# Changes to a nanobody against a Priestia helix-turn-helix transcriptional regulator

Target, a helix-turn-helix transcriptional regulator from Priestia: MKEFKLRGKVVRMARILKSIKGRELADRTGISYRYLSKIELEERSVSVRNEFKLIREFRELGISEAELLALTLIVNYQKSEVQ

Starting nanobody binder (numbered sequentially, as is the target): QVQLVESGGGLVQAGDSLRLSCAASGRTSIINVMAWFRQAPGKEREFVAAINRSDGTTYYADSVRGRFTISKDNAKNTVNLRMNSLKSEDTAIYYCAASELGLLFRPRYSEGYDYWGQGTQVTVSS

Co-folded model of the target and the binder:
């Protein structure tokens, strides 16, 4: 079974879906706002520790792990398409 | 809110088999994944095996694949680890862990587990 990684693009999509500001998510997770911004732009990778902080916080905000995976699969599929 | 208690550890000889059991109590309905980790003296805790309670999907560390089998009994809220062909390298404290997450992303990382048992010692002598 392939291991899935939480993409920064998915973090941004999920946050916007719940109408949550970047600073609010940063405060909730304890991730600095600057680092979270770079994660969302995919300019920095997300560490395993921060990945789980984000997943747990999204669950508290009403976005399940399954929904995050669905967004991940959509984003990955679009990347593989010839546009 | 969830307590995990391991049992079945002990002293065995290389080549022997041993069965560990982990009983969960409290708010067990919120647990989606149960796992075993182990820690040898002077080493970091390492992943051994995990099982998803709903679909039965299992995960194994490469070092134990083919020798260890994780199984579940959801009615009893237990998880078992059958360890065959034990080696001295398997000597460690074995910890039961449980997660409220489905661990769809990274099941072998300790950061994904919310509840931990006290551990049970397994010692494999030559």
């Amino acid at each position: 079974m392939k291991e899935f990684k939480l993409r920064g693009k998915v973090v941004r999509m999920a946050r916007i879906l719940k109408s949550i500001k970047g600073r609010e998510l940063a405060d909730r997770t304890g991730i600095s706002y600057r680092y979270l911004s770079k994660i969302e732009l995919e300019e920095r990778s997300v560490s395993v520790r921060n990945e789980f902080k984000l997943i747990r916080e999204f669950r508290e905000l009403g976005i399940s792990e399954a929904e995050l995976l669905a967004l991940t699969l959509i984003v990955n599929y679009q990347k593989s398409e010839v546009q | 809110q969830v307590q995990l208690v391991e049992s079945g550890g002990g002293l065995v000889q290389a080549g022997d088999s041993l069965r560990l059991s982990c009983a969960a109590s409290g708010r067990t309905s919120i647990i989606n994944v149960m796992a075993w980790f182990r820690q040898a003296p002077g080493k970091e805790r390492e992943f051994v095996a995990a099982i998803n309670r709903s679909d039965g999907t299992t995960y194994y560390a490469d070092s134990v694949r083919g020798r260890f089998t994780i199984s579940k009994d959801n009615a009893k809220n237990t998880v078992n680890l059958r360890m065959n062909s034990l080696k001295s390298e398997d000597t460690a404290i074995y910890y039961c862990a449980a997660s409220e997450l489905g661990l769809l992303f990274r099941p072998r990382y300790s950061e994904g587990y919310d509840y931990w048992g006290q551990g049970t010692q397994v010692t494999v002598s030559s």

All structures and outcomes below were computed, and none was checked by experiment.

## Step 1: L101G, R106L and D114R

The variant with L101G, R106L and D114R was predicted to bind far less tightly than the incumbent, the starting design. No reliable complex emerged. In the binder's CDR3 loop, L101 had packed against target F52, I55, R56, R59 and E65, R106 had formed salt bridges with target E3 and E51, and D114 had paired with target R56. Removing a hydrophobic anchor and both charge matches was probably too much.

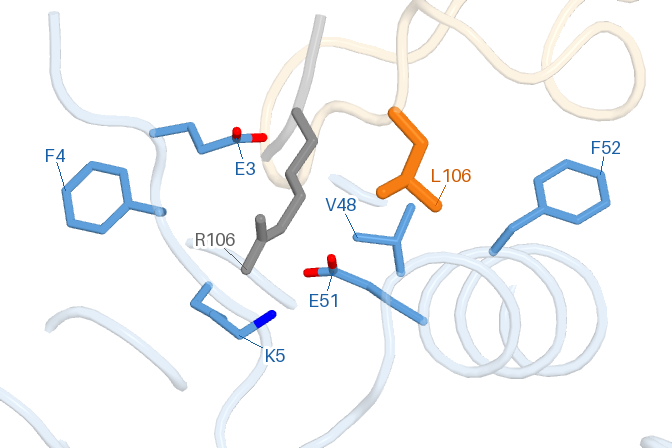
R106L near target E3, E51 and F52, with the old side chain gray, the new one orange and target residues blue. Each close-up shows one of several predicted models, with close polar atoms joined by dashes; the text goes by what most predictions agree on, which may be fewer bonds.

## Step 2: L101M, G102D and F105Y

Carrying L101M, G102D and F105Y, the binder was impaired in predicted binding relative to the incumbent. M101 kept most of the leucine's contacts, and D102 kept the backbone hydrogen bond to target E65. Binder F105 had nestled among target F4, K5, L6, I55, L68 and L69, whereas tyrosine retained only F4, K5 and L69. Its hydroxyl may have suited this largely nonpolar pocket poorly.

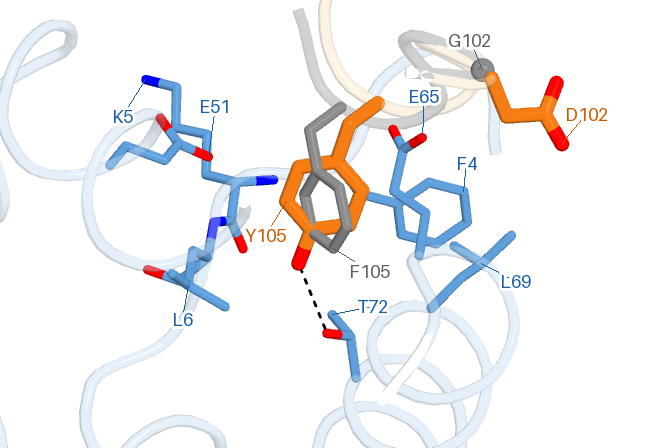
F105Y and G102D, with target F4, K5, L6, E65 and L69.

## Step 3: F105M, R106D and E111L

Put simply, F105M, R106D and E111L made the modelled binder stick less tightly than the incumbent. M105 left the pocket and only grazed target F52 and E65. D106 set a negative charge near target E3, replacing attraction with likely repulsion. L111 still packed on target F52, exchanging V48 for R49.

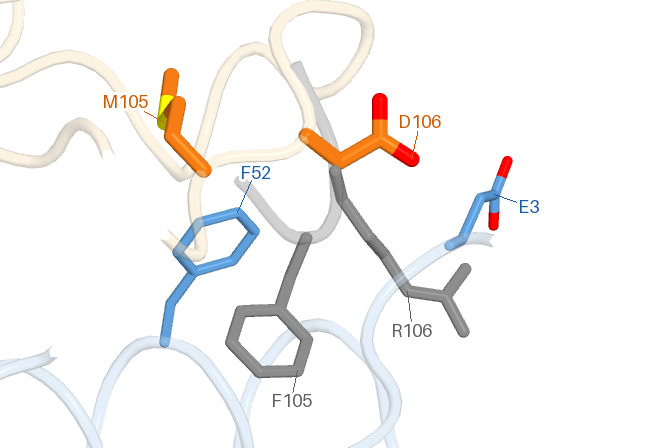
F105M and R106D near target E3 and F52, with the old binder laid onto the new pose.

## Step 4: L104G, R106K and Y109E

Against the incumbent, the L104G, R106K and Y109E variant lost heavily on predicted affinity. Its position on the target could not be modelled with confidence. In CDR3, L104 had covered target E65, A66 and L69, and Y109 had rested on target V48. Lysine preserved the charge at binder position 106, but that evidently could not rescue a loop stripped of two hydrophobic side chains.

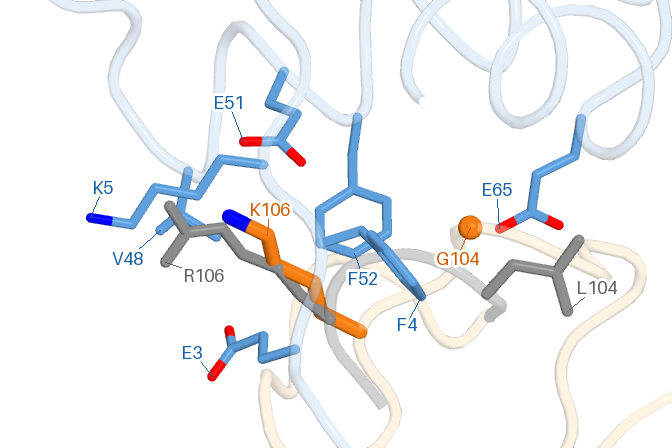
R106K and L104G near target E3, E51 and E65, with the variant laid onto the earlier design's pose.

## Step 5: E100D, L104I and R108K

When E100D, L104I and R108K were introduced, the predicted complex was tighter, and this variant became the incumbent. Binder E100 had paired only with target R59. The shorter D100 bridged both R56 and R59 and added a backbone hydrogen bond to R59, a plausible source of the gain. I104 kept target E65 and L69 but lost A66, while K108, like the arginine before it, only brushed target E3.

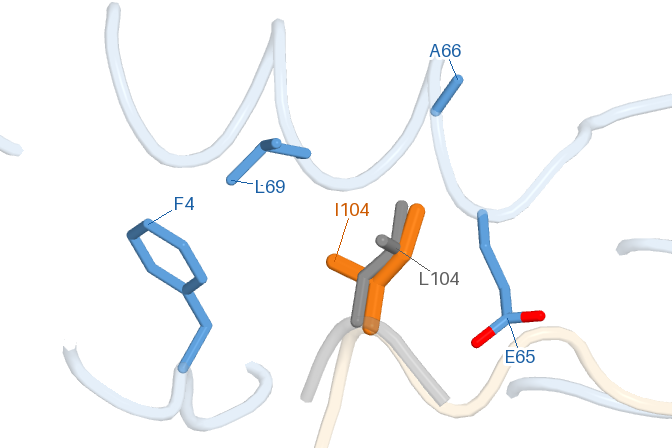
L104I, with target F4, E65, A66 and L69.

## Step 6: L103I, E111Y and D114L

The variant with L103I, E111Y and D114L was expected to bind much less tightly than the incumbent. I103 lost the leucine's packing on target F52, and Y111 kept target R49 and F52 but lost V48. L114 lay against target R56 without the salt bridge that aspartate had supplied. Binder F105 also slipped from target F4 and K5, suggesting that the disturbance spread along the loop.

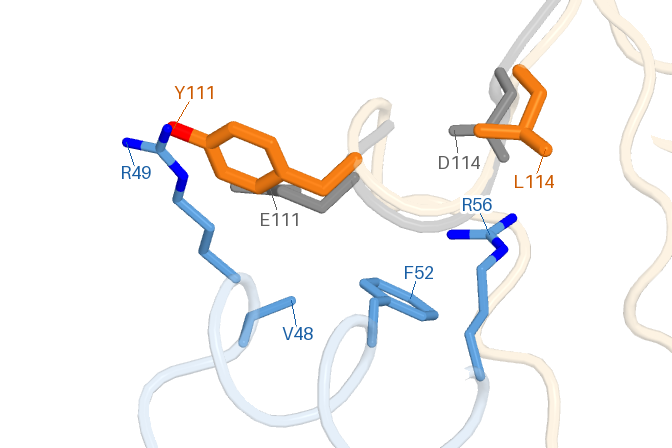
E111Y and D114L, with target V48, R49, F52 and R56.

## Step 7: F105V, K108D and D114S

Carrying F105V, K108D and D114S, the binder was severely impaired in computed binding relative to the incumbent. Valine, probably too small to fill the phenylalanine's pocket, touched only target F4. D108 made no persistent contact, and S114 reduced the salt bridge with target R56 to a hydrogen bond.

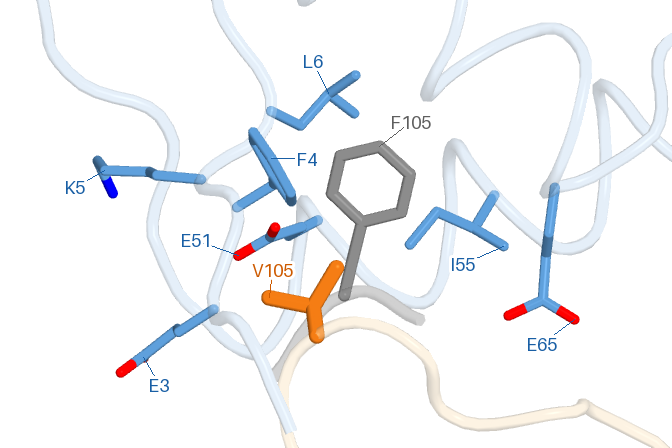
F105V, with target F4, K5, L6 and I55.

## Step 8: L103Y

Put simply, L103Y made the binder stick far less tightly than the incumbent in the prediction. Leucine had packed on target F52, whereas tyrosine lay on target E65, A66 and L69, much of it the surface used by binder I104. The hydrogen bonds from I104 to target E65 and from binder R106 to the target F4 backbone disappeared. The larger ring appeared to have pushed the loop out of place.

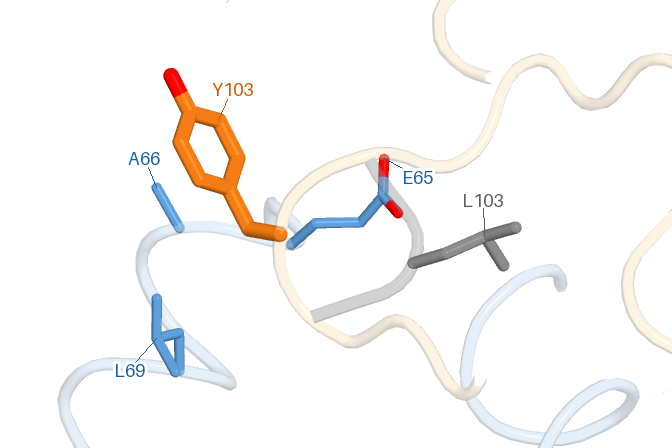
L103Y near target E65, A66 and L69, with the old binder laid onto the new pose.

## Step 9: I104W

Against the incumbent, the I104W variant lost by a wide margin on predicted affinity. Isoleucine had packed on target E65 and L69. Tryptophan reached target F4, K5, L6, I55, L68 and L69 and hydrogen-bonded to E51, but this pocket had belonged to binder F105, which lost K5 and L6. Binder L103 also left target F52. The new contacts therefore seemed to come at the neighbours' expense.

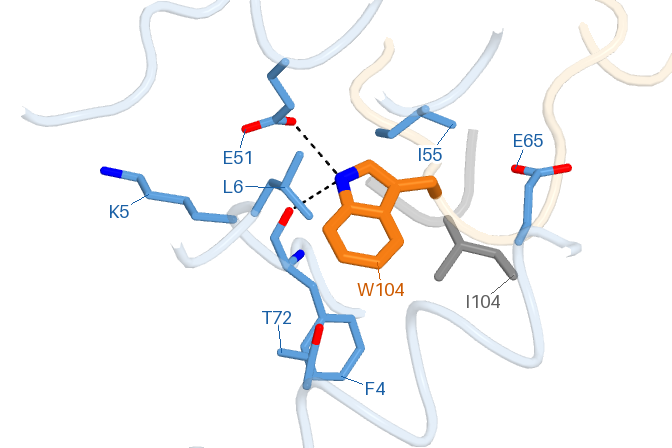
I104W, with target F4, K5, L6, E51 and I55.

## Step 10: D100E and I104L

When D100E and I104L were introduced, the modelled complex was much weaker than the incumbent's. E100 lost the salt bridges to target R56 and R59, and L104 shifted from target L69 toward F4 and L68, while binder F105 lost target K5 and L6. These reversions left only R108K from step 5, implying that the earlier gain needed D100, I104 or both.

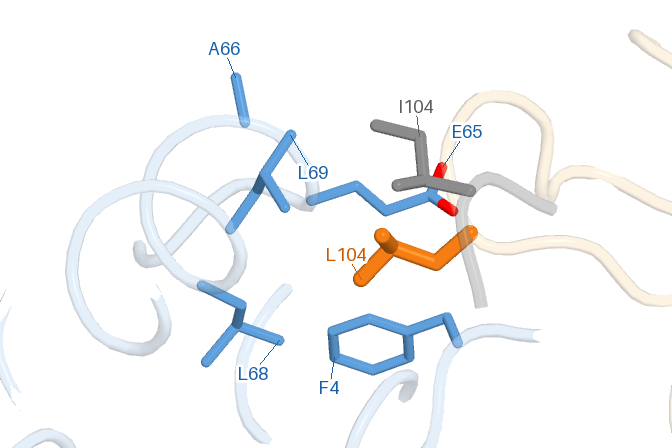
I104L, with target F4, E65, L68 and L69.

## Step 11: F105L and G112F

The variant with F105L and G112F was predicted to bind far less tightly than the incumbent. Although hydrophobic, L105 found no lasting contact with the target. F112 kept the glycine's backbone hydrogen bond to target R56 and reached target F52, which binder L103 vacated. Either the loss of the ring at 105 or crowding around F52 could have been responsible.

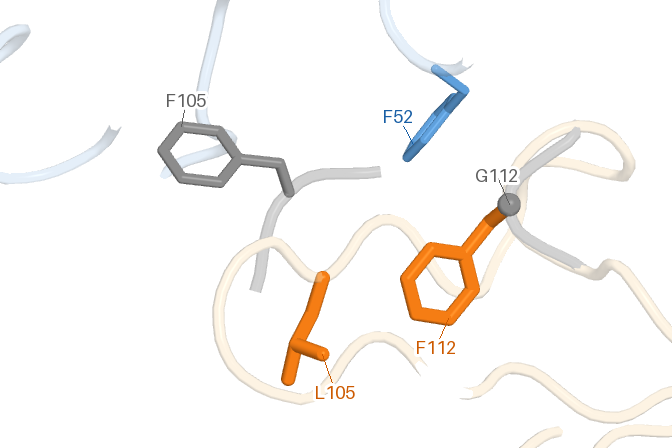
F105L and G112F near target F52, with the old binder laid onto the new pose.

## Step 12: I104H and E111D

Carrying I104H and E111D, the binder was impaired in expected binding relative to the incumbent. H104 gained a backbone hydrogen bond with target F4 but no longer packed on target E65, and the shorter D111 lost target R49. Salt bridges from binder D100 to target R56 and from binder R106 to target E3 also went, possibly outweighing the new bond.

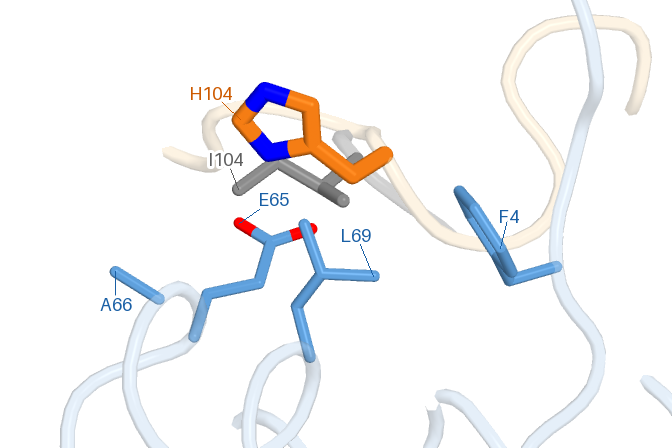
I104H, with target F4, E65, A66 and L69.

## Step 13: L101Q and D114E

Put simply, L101Q and D114E made the modelled binder stick much less tightly than the incumbent. E114 preserved the salt bridge with target R56. Q101, however, kept only R56 of the leucine's partners, giving up target F52, I55 and E65. A polar amide on this partly hydrophobic helix face was the likelier cause, although the two changes were not separated.

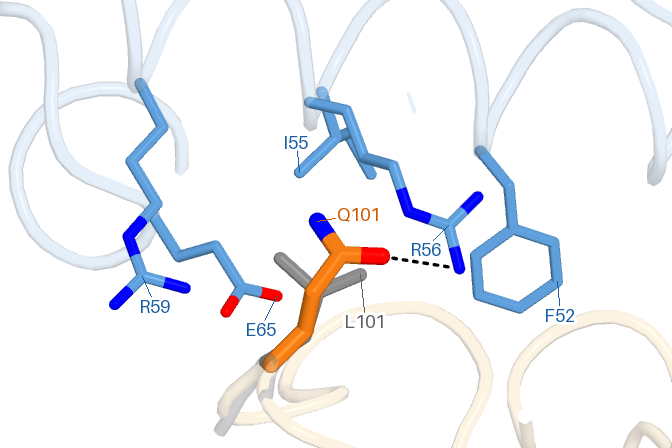
L101Q, with target F52, I55, R56, R59 and E65.

## Step 14: G102F

Against the incumbent, the G102F variant won on predicted affinity and took its place. Phenylalanine made the same backbone hydrogen bond to target E65 as glycine, so the contacts did not explain the gain. Replacing a flexible glycine may have steadied CDR3 in its bound shape.

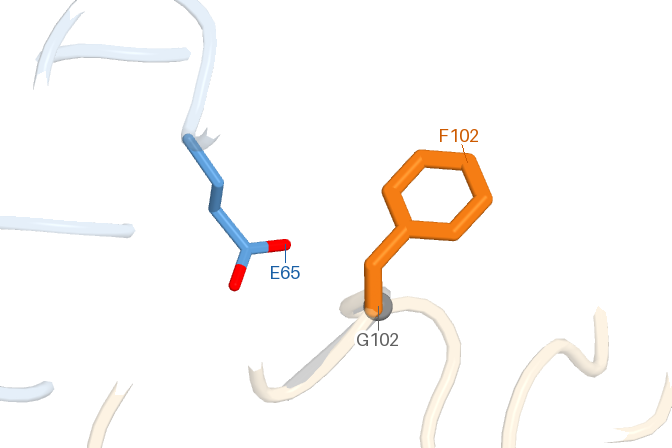
G102F beside target E65.

## Step 15: Y59H and I104Y

When Y59H and I104Y were introduced, the computed complex was tighter, and the variant became the incumbent. In CDR2, H59 lightly touched target M1, K2 and E3, where tyrosine had grazed only M1. Y104 kept the packing on target E65 and L69, added A66, and traded a backbone hydrogen bond to E65 for one with target F4. Unlike tryptophan, it left binder F105 in its pocket. Binder F102 now packed on target E65, and binder P107 and K108 on target E3, so the benefit may have been spread across the loop.

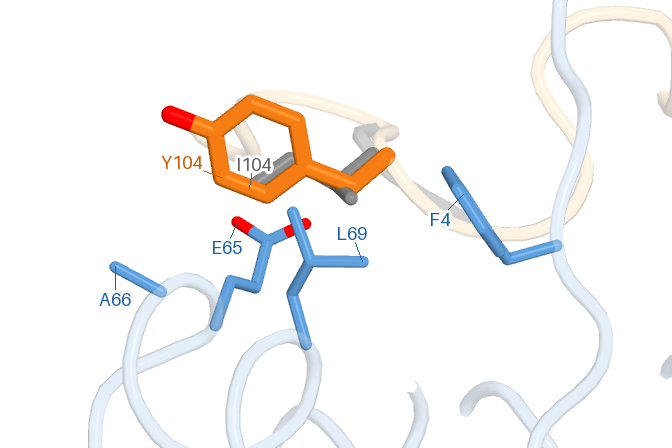
I104Y, with target F4, E65, A66 and L69.

## Step 16: D100Y, L101I and E111W

The variant with D100Y, L101I and E111W was expected to bind much less tightly than the incumbent. Y100 packed on target R59 but could not replace the aspartate's salt bridges. The β-branched I101 retained only target F52, while W111 kept the glutamate's packing partners. Binder Y104 and R106 both lost their backbone bonds with target F4, suggesting a poorly seated loop.

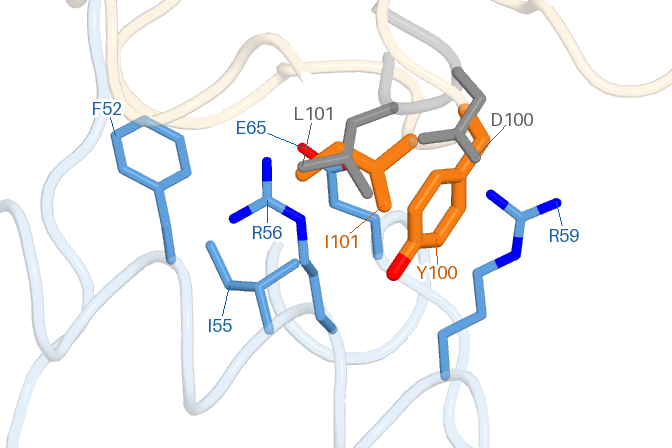
L101I and D100Y, with target F52, I55, R56 and R59.

## Step 17: L101D

Carrying L101D, the binder was greatly impaired in predicted binding relative to the incumbent. Aspartate formed a salt bridge with target R59 but sat close to the like-charged target E65 and lost all of the leucine's packing. Binder D100 also lost its bridge to target R56. This lone change indicated that hydrophobic contact mattered more here than another ion pair.

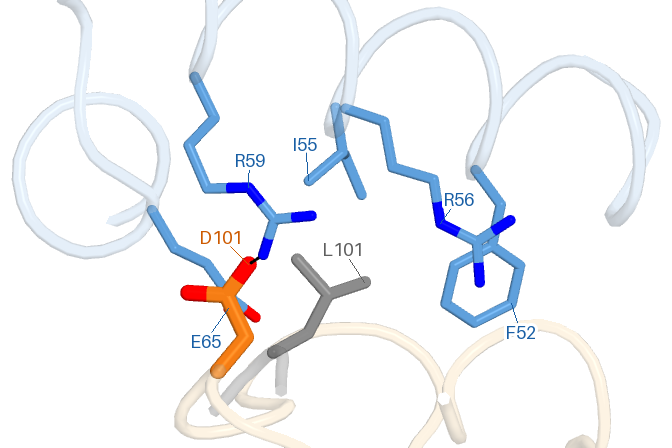
L101D, with target F52, I55, R56, R59 and E65.

## Step 18: H59I and Y104R

Put simply, H59I and Y104R made the binder stick less tightly than the incumbent in the prediction. I59 packed on target M1. R104 lay along target E65 and L69 without forming a salt bridge, and lost the tyrosine's contact with A66 and backbone bond with F4. Binder K108 also lost its salt bridge to target E3, so the added charge seemed to bring no compensation.

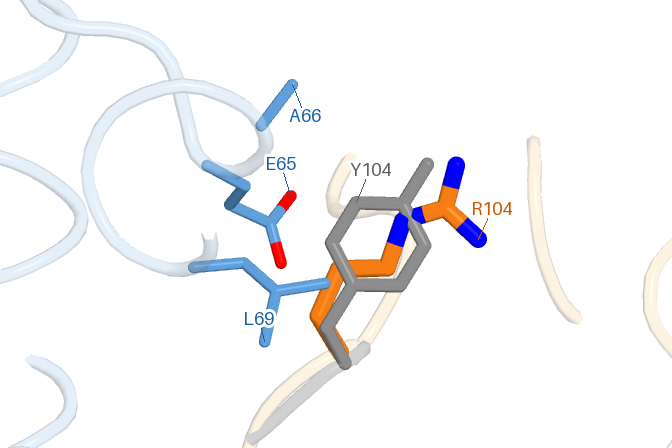
Y104R, with target E65, A66 and L69.

## The final design and what the target favored

The best design came from step 15 and carried Y59H, E100D, G102F, L104Y and R108K. It was predicted, with a confidently modelled interface, to bind far better than the starting nanobody.

Final sequence: QVQLVESGGGLVQAGDSLRLSCAASGRTSIINVMAWFRQAPGKEREFVAAINRSDGTTHYADSVRGRFTISKDNAKNTVNLRMNSLKSEDTAIYYCAASDLFLYFRPKYSEGYDYWGQGTQVTVSS

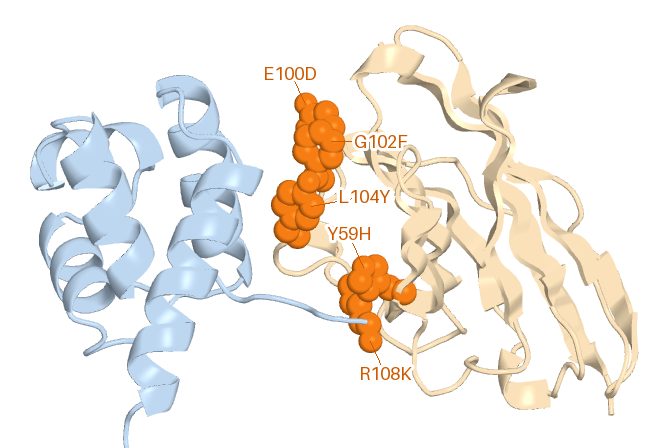
The whole final complex, with the target pale blue, the binder pale orange and the side chains that differ from the start as orange spheres.

The predictions favored an interface carried by CDR3, with a hydrophobic centre. They favored leucines at binder positions 101 and 103 against target F52, and phenylalanine at 105 in the pocket lined by target F4, L6, I55, L68 and L69. Every variant replacing one of these fared worse, though most carried other changes too. Phenylalanine was preferred to glycine at 102, and tyrosine served well at 104, over target E65, A66 and L69.

Around this centre, the predictions favored matched charges: binder D100 and D114 facing target R56 and R59, and binder R106 and K108 facing target E51 and E3. Binder Y109 and E111 completed the packing near target V48. They argued against polar side chains at 101, smaller ones at 105, the loss of these salt bridges, and bulk that displaced neighbouring residues, such as tyrosine at 103 or tryptophan at 104.